User: What chemical problem does this site on the SprT-like domain-containing protein pose for a binder?

Advisor: It offers the edge of a β-strand, whose backbone needs hydrogen-bond partners, beside a proline-rich loop with both nonpolar and charged side chains. A binder has to fit both surfaces at once. All structures and outcomes here are computed predictions, untested by experiment.

User: The target sequence is: MKTKWLNRRVAAPGPFLCLVLSQEECDAAMKACKLPATPYLASPRADATTHLLTNSKGESVAIVALGETLGRSSIEIAGLLVHEAVHVWQEHCANIGERRCGSEQEAYGIQGIAQTLLEEYARRIA

The starting binder, a 79-residue minibinder, is: GIRFRVMFDNGEPVEVTLEAFREKFREARNIDPDDPERLAFYRDVLWFMLPMFSASDDLSPEDRRFVRRARRFYDRLFG

Folding the sequences together gives this model.
């Protein structure tokens, strides 16, 4: 299985994004990064989890895992992915040493990450 | 090397390292049993860390004993 790395839509160098929908997909993404397998969700009850990887050069990857979707509305799933996009944005700012970004830069940054994740989710369920 | 962190429900990233695992285990042993939100956080951190380090082939004997102790603690308290 090959991991699909999504285009960054925030200011470069933003993290590469990966949406994983299962333990198998998370295992493939971790292997591509030369890391051992880990649970794809932070707990058995977690609805979504963000995994954050950064190398010594400051290059980063965010692996966003979405848990079971059976019985969830598309609006609920979108809310989960927006929540994870905020995590990704916050860690991006921390990785580049910016403690505070302008309100519009943050708004557009989170929007870009969220839109990338949502478009990928829509493709996965089509 | 690669710095690996995971976002848990409390909003704080946790480093996925043996050093962080030892720290979180020590903190977990000292939690007020009447603080369910903190207890749930440490349950989740230990649940996440145990599979990774239990499967590791390169732990020292001391570190392997620690992982076994952490597993027993988890099973007794949360299992």
């Amino acid at each position: 299985m090959k991991t699909k790395w999504l285009n960054r839509r925030v200011a470069a160098p933003g993290p590469f994004l990966c949406l994983v929908l299962s333990q198998e997909e998370c295992d493939a993404a971790m292997k591509a990064c030369k890391l051992p397998a880990t649970p794809y969700l932070a707990s058995p009850r977690a609805d979504a989890t963000t995994h954050l990887l950064t190398n010594s050069k400051g290059e980063s990857v965010a692996i966003v895992a979405l848990g079971e979707t059976l019985g969830r509305s598309s609006i609920e799933i979108a809310g989960l992915l927006v929540h994870e996009a905020v995590h990704v944005w916050q860690e991006h700012c921390a990785n580049i040493g910016e403690r505070r970004c302008g309100s519009e830069q943050e708004a557009y940054g989170i929007q870009g990450i969220a839109q990338t994740l949502l478009e990928e989710y829509a493709r996965r369920i089509a | 090397g690669i710095r690996f962190r995971v976002m848990f429900d409390n909003g704080e990233p946790v480093e996925v390292t043996l050093e962080a695992f030892r720290e979180k285990f020590r903190e977990a042993r000292n939690i007020d049993p009447d603080d369910p939100e903190r207890l749930a956080f440490y349950r989740d951190v230990l649940w996440f860390m145990l599979p990774m380090f239990s499967a590791s082939d390169d732990l020292s004997p001391e570190d392997r004993r620690f992982v076994r102790r952490a597993r027993r603690f988890y099973d007794r308290l949360f299992g």

Its first strand pairs with the target's strand, and its second helix covers the loop. Call the best design so far the template. Binder Phe4 packs against target Met30, Leu35, Thr38, His51 and Leu53, while Val6 grazes Ala42 and Thr49 to His51. Is Phe4→Val/Val6→Arg expected to bind less well than the template?

Advisor: Yes, its predicted binding is much weaker, and no reliable bound arrangement emerges. A long, charged arginine may crowd the paired strands, but either mutation could be responsible.

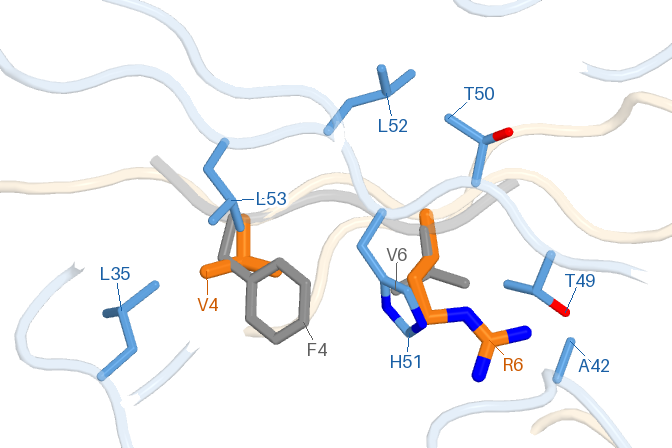
Phe4→Val/Val6→Arg near target Leu35 and Thr49 to Leu53, with old side chains gray, new ones orange and target residues blue. Here and below, any dashes link polar atoms that lie close in one sampled model; some don't hold up in repeat predictions, and the text doesn't count them.

User: Binder Met52, on the second helix, rests against target Pro36 and Thr38. Is Met52→Arg worth pursuing?

Advisor: Yes, it is predicted to bind better and becomes the template. Arg52 lies against target Pro36, and binder Val6 now packs on target His51. Arginine may suit this spot by covering the proline while leaving its charge in water.

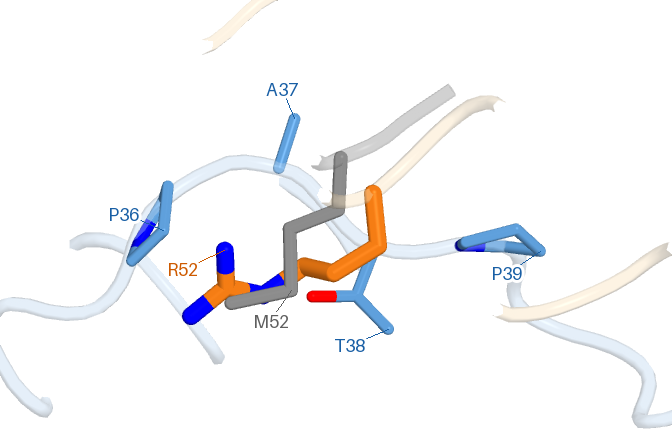
Met52→Arg beside target Pro36 to Pro39.

User: Binder Phe4 contacts target Met30, Thr38, His51 and Leu53. Arg5 pairs with target Leu52's backbone and forms a salt bridge with Glu91. Does Phe4→Ala/Arg5→Lys improve predicted affinity?

Advisor: Yes, predicted affinity improves, and both mutations enter the template. Lys5 keeps the pairing and salt bridge. Ala4 makes little contact, but binder Ile2 gains target Cys33 and Asn55. Removing the ring may let the strand settle, though neither mutation can be credited alone.

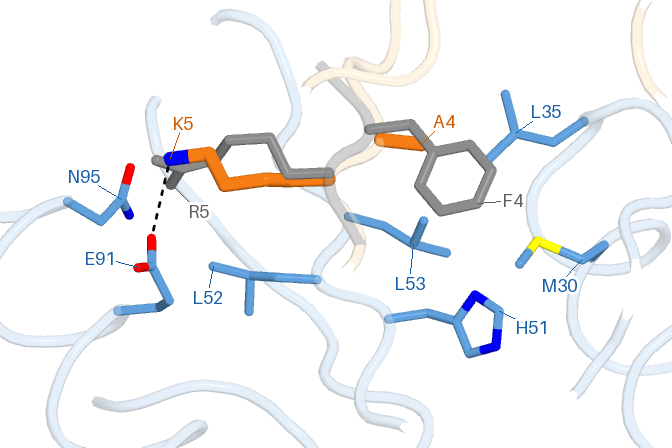
Phe4→Ala/Arg5→Lys near target Leu35, His51, Leu53 and Glu91.

User: Binder Ala4 brushes target Leu35, Leu52 and Leu53, while Phe48 sits against Thr38, Pro39, Ala42 and His51. I need a binder at least as good as the template. Does Ala4→Ile/Phe48→Ala clear that bar?

Advisor: No, it is predicted to fall far short, with no dependable pose. Losing Phe48 probably leaves a hollow between the target's loop and strand, although the branched isoleucine could also interfere.

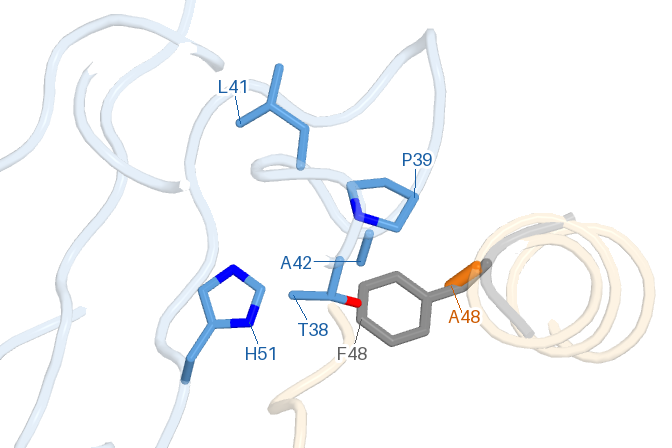
Phe48→Ala near target Thr38, Pro39, Ala42 and His51.

User: In the template, binder Arg52 contacts target Pro36 and Thr38. Would you expect Arg52→Lys to destabilise the complex?

Advisor: Yes, the modelled complex is less stable. Lys52 only skims target Pro36 and Ala37, and binder Pro51 loses target Pro39. The charge is unchanged, so arginine's reach and flat guanidinium group probably matter.

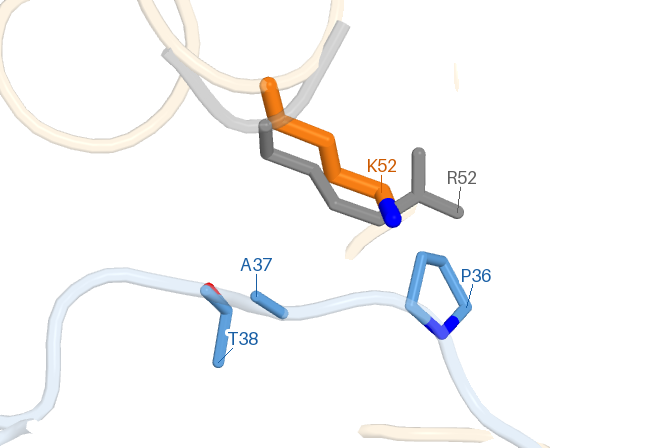
Arg52→Lys beside target Pro36, Ala37 and Thr38.

User: Binder Arg43, on the second helix, sits near the like charge of target Arg45. Is the Arg43→Phe mutant expected to bind less well than the template?

Advisor: Yes, a large loss is predicted. Phe43 packs against target Pro44 and Arg45, but binder Ile2 loses target Cys33 and Leu53, and binder Arg52 loses target Thr38. The ring may shift the whole binder, outweighing any relief from repulsion.

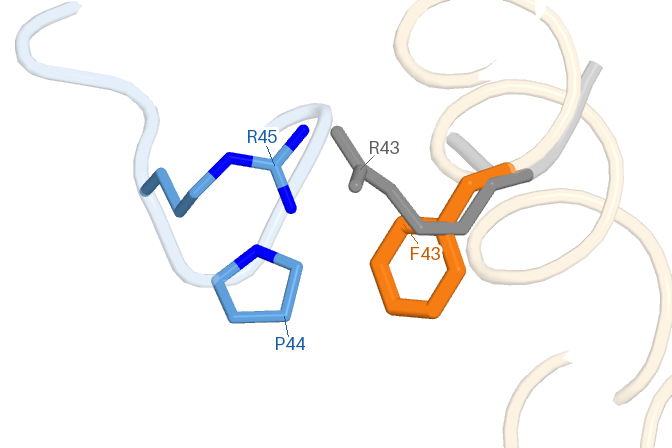
Arg43→Phe beside target Pro44 and Arg45.

User: Binder Met7 pairs with target Thr50's backbone and packs against Thr50, His87 and Glu91. Pro13, on the second strand, just reaches target Glu91. Is Met7→Ile/Pro13→Ala worth pursuing?

Advisor: Yes, predicted binding is better, and both join the template. The contacts are essentially unchanged and don't explain the gain. Isoleucine favors strands and alanine restores a backbone NH, so either might steady the binder's sheet.

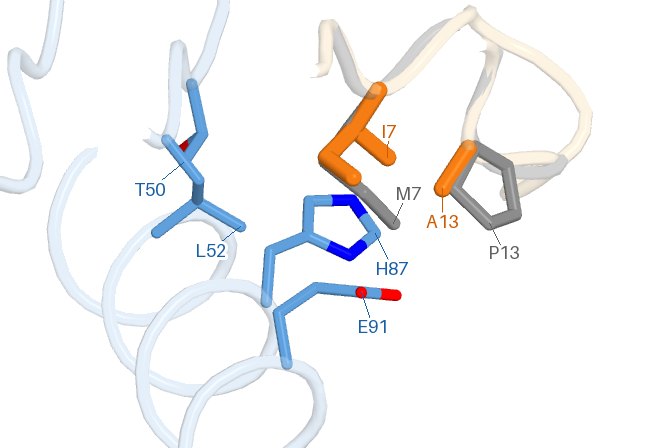
Met7→Ile/Pro13→Ala near target Thr50, Leu52, His87 and Glu91.

User: Binder Phe8 rests on target Ala42, and Asp9, in the following loop, grazes Ser43 and Ala46. Does Phe8→Met/Asp9→Pro improve computed affinity?

Advisor: No, predicted affinity is steady, so the template stays. Met8 still covers target Ala42, and Pro9 meets Ser43. Binder Asp44 gains a hydrogen bond to target Ser43, while binder Val6 loses target His51. These changes may offset each other.

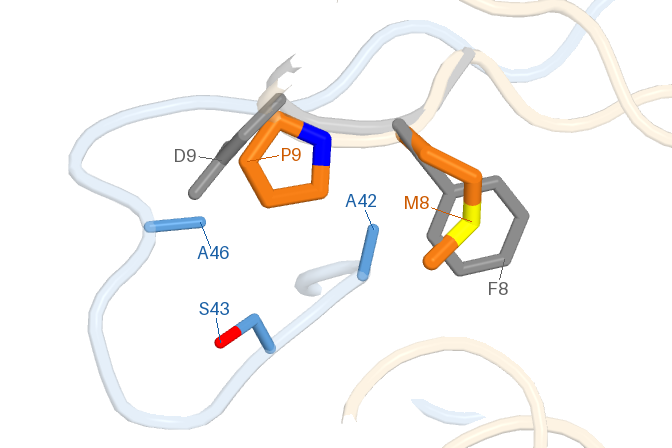
Phe8→Met/Asp9→Pro near target Ala42, Ser43 and Ala46.

User: Binder Ala4 makes only glancing contacts, and Arg69, on the third helix, has no lasting ones. Does Ala4→Gln/Arg69→Glu at least equal the template?

Advisor: Yes, it is predicted to match the template, without replacing it. Gln4 hydrogen-bonds to target Thr38 and His51 and packs against Leu53, while Glu69 stays clear. The new bonds may merely repay the cost of taking an amide out of water.

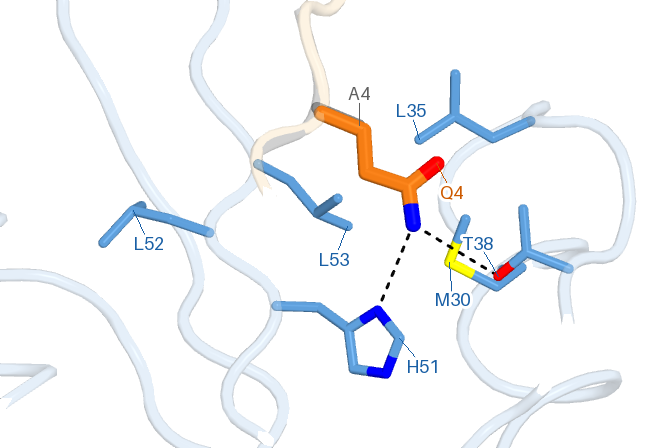
Ala4→Gln near target Thr38, His51 and Leu53.

User: Binder Ala13 brushes target Glu91, and Phe48 packs against Thr38, Pro39 and His51. Would you expect Ala13→Phe/Phe48→Tyr to destabilise the complex?

Advisor: Yes, it is predicted to be much less stable. Yet Tyr48 keeps the packing and adds hydrogen bonds to target Thr38 and His51, and Phe13 contacts Glu91. Burying the hydroxyl, or pressing a ring against a carboxylate, may cost more than these contacts return.

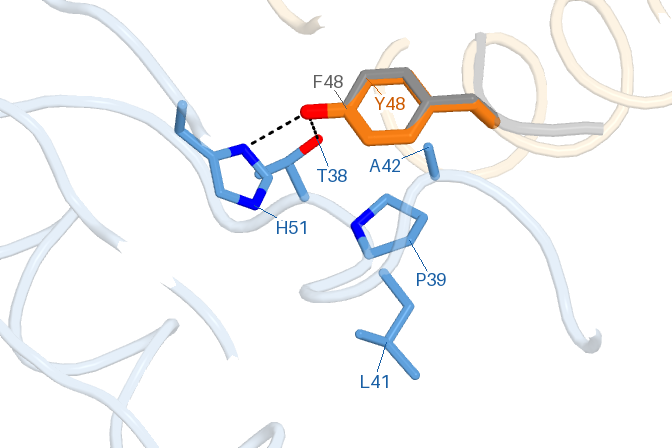
Phe48→Tyr near target Thr38, Pro39 and His51.

User: Binder Arg43 lies near target Arg45, and binder Arg52 covers target Pro36 and Thr38. Is Arg43→Met/Arg52→Lys expected to bind less well than the template?

Advisor: Yes, its predicted binding is far weaker. Met43 finds no stable partner, and Lys52 hardly reaches target Pro36. Binder Ile2 loses target Asn55, and binder Pro51 loses target Pro39. The lysine alone does less harm, suggesting that methionine adds to the loss.

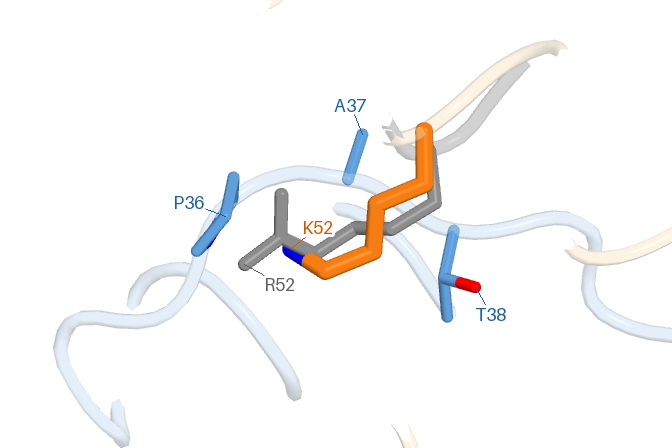
Arg52→Lys near target Pro36, Ala37 and Thr38.

User: Binder Lys5 forms the salt bridge with target Glu91, and Phe8 touches Ala42. Is Lys5→Glu/Phe8→Trp worth pursuing?

Advisor: No, it is predicted to bind worse. Glu5 keeps the strand pairing and hydrogen-bonds to target Asn95, but now faces Glu91 with a like charge. Trp8 adds a hydrogen bond to target Ala42's backbone, while binder Ile2 loses target Cys33. Charge reversal is the likeliest cause, though it isn't isolated.

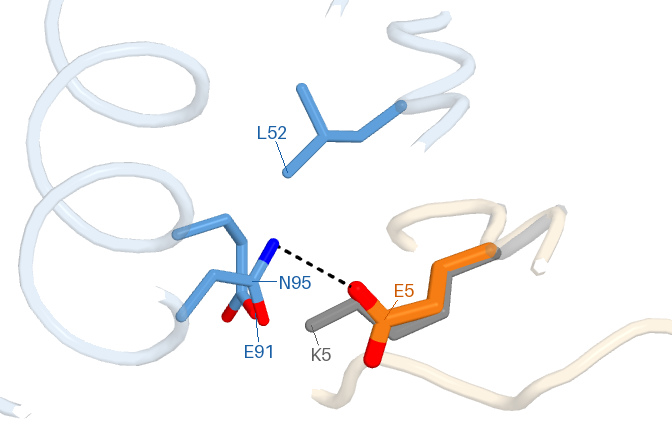
Lys5→Glu near target Leu52, Glu91 and Asn95.

User: Binder Arg3 pairs with target Thr54's backbone, and Arg52 lies on Pro36 and Thr38. Does Arg3→Glu/Arg52→Glu improve modelled affinity?

Advisor: No, predicted affinity drops. Glu3 preserves the pairing and binder Ile7 gains target Leu52, but Glu52 keeps only target Pro36, and binder Pro51 loses target Pro39. As with lysine at 52, poorer coverage of the loop may be responsible, although Glu3 could contribute.

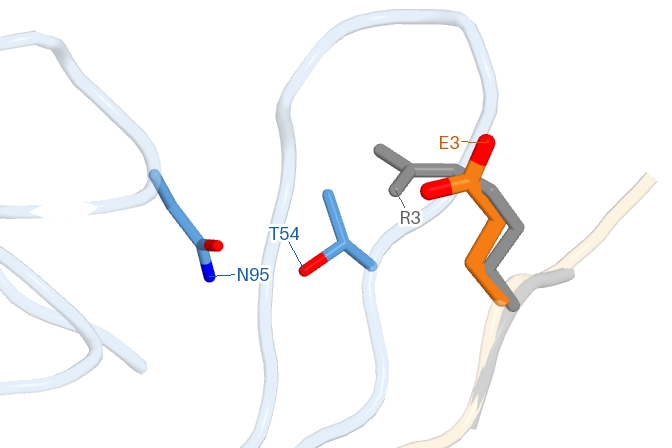
Arg3→Glu near target Thr54 and Asn95.

User: Binder Gly1 grazes target Thr54 to Ser56, while Trp47 spans Pro39, Ala42, Ser43 and Pro44. Is Gly1→Ser/Trp47→Ile at least as good as the template?

Advisor: No, its predicted binding falls far short. Ser1 touches as lightly as glycine does, but Ile47 retains only target Pro44. The loss probably comes from removing the broad indole, which can cover both prolines at once.

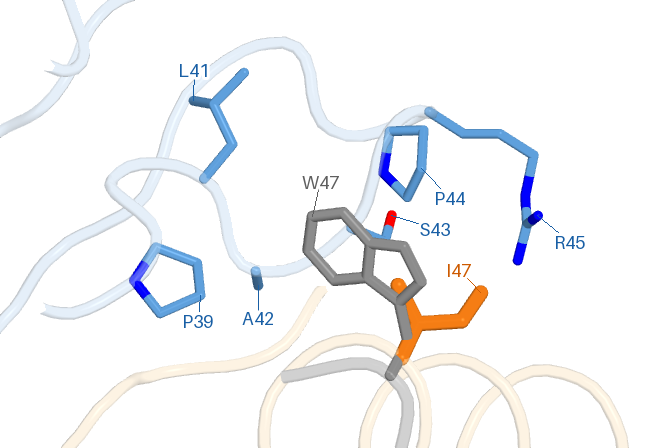
Trp47→Ile beside target Pro39 and Leu41 to Arg45.

User: Binder Ala4 sits lightly by target Leu35, Leu52 and Leu53, and Asp9 by Ser43 and Ala46. Would you expect Ala4→Lys/Asp9→Trp to destabilise the complex?

Advisor: Yes, severe destabilisation is predicted, and no credible pose remains. Lysine would bring a charge among leucines, and tryptophan might crowd the loop. Their effects can't be separated.

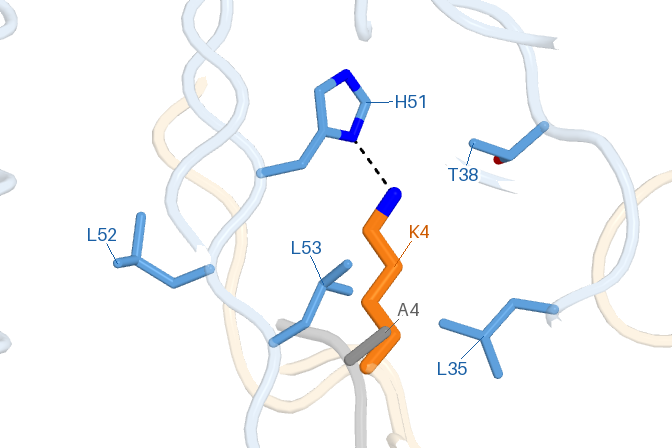
Ala4→Lys near target Leu35, Thr38, His51 and Leu53.

User: Binder Arg43 is close to target Arg45, while binder Asp44 forms a salt bridge with that arginine and contacts target Ser43. Is Arg43→Met/Asp44→Glu expected to bind less well than the template?

Advisor: Yes, its predicted binding is weaker. Met43 has no persistent contact, and Glu44 keeps target Ser43 but loses the salt bridge. The extra methylene may misplace the carboxylate, though methionine could share the blame.

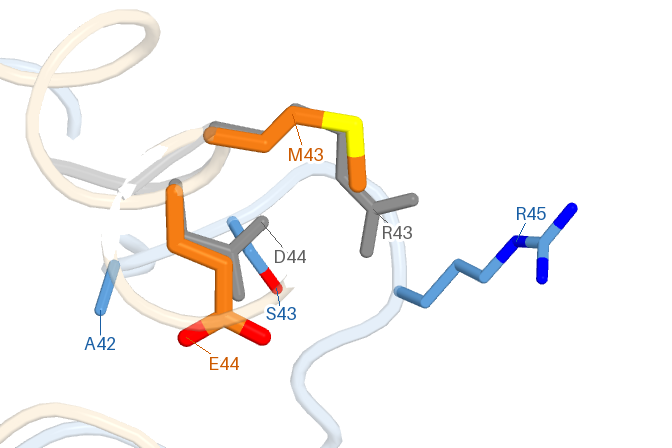
Arg43→Met/Asp44→Glu near target Ala42, Ser43 and Arg45.

User: Binder Val16, in a loop, just brushes target Thr38. Is Val16→Leu worth pursuing?

Advisor: No, modelled binding is worse. Leu16 touches just as lightly, but other contacts shift. Binder Lys5 and Phe48 gain packing on target Leu52 and Leu41 respectively, while binder Pro51 and Arg52 lose target Pro39 and Thr38. The larger side chain may nudge the helix along the target's loop.

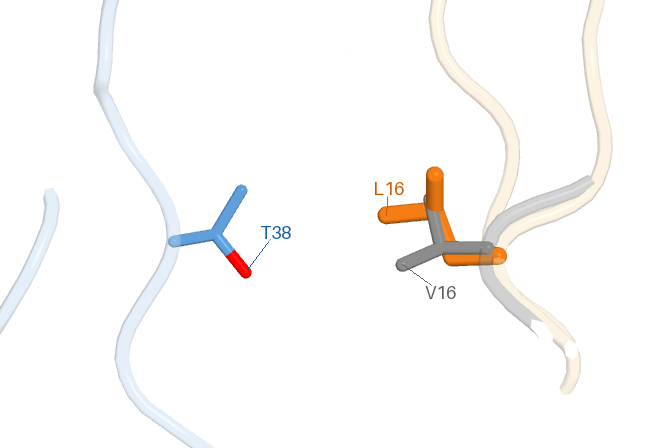
Val16→Leu beside target Thr38.

User: Binder Arg43 neighbours target Arg45, and binder Pro51 packs against target Pro39. Does Arg43→Thr/Pro51→Leu improve predicted affinity?

Advisor: No, predicted affinity holds steady, and the template stays. Thr43 makes no lasting contact, while Leu51 still covers target Pro39. Both appear tolerated, unless their effects cancel.

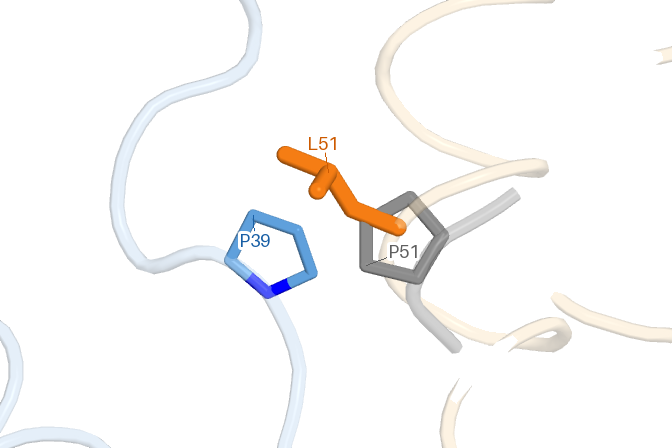
Pro51→Leu beside target Pro39.

User: Which design is best overall?

Advisor: The template carrying Phe4→Ala/Arg5→Lys/Met7→Ile/Pro13→Ala/Met52→Arg. It is predicted to bind far better than the start, with a confidently modelled interface.

Its sequence is: GIRAKVIFDNGEAVEVTLEAFREKFREARNIDPDDPERLAFYRDVLWFMLPRFSASDDLSPEDRRFVRRARRFYDRLFG

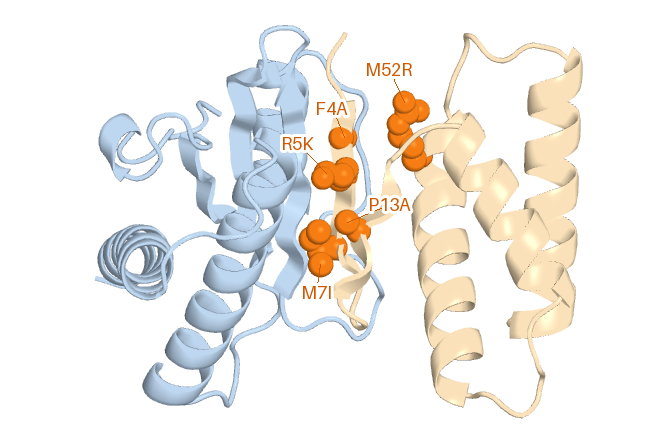
The whole final complex, with the target pale blue, the binder pale orange and side chains that differ from the start as orange spheres.

User: What does this target want from a binder?

Advisor: The predictions favor a strand whose positions 3, 5 and 7 pair with the backbone of target Thr54, Leu52 and Thr50. Along it, they favor nonpolar Ile2, Val6 and Ile7, a positive charge at 5 for target Glu91, and a nonpolar residue at 8 over target Ala42. Position 4 needs no ring: alanine serves, and glutamine appears tolerated.

On the binder's helix, they favor Trp47 and Phe48 across the target's loop, a short acid at 44 for target Arg45, proline or leucine at 51, and arginine at 52 against target Pro36. Support for several of these choices comes only from paired mutations.

The single mutations argue against lysine at 52, phenylalanine at 43 and leucine at 16. Less certainly, the pairs argue against shrinking 47 or 48, adding a hydroxyl at 48, an acid at 5, methionine at 43, and long positive side chains at 4 or 6. Extra hydrogen bonds or removal of a like charge do not by themselves ensure better predicted binding.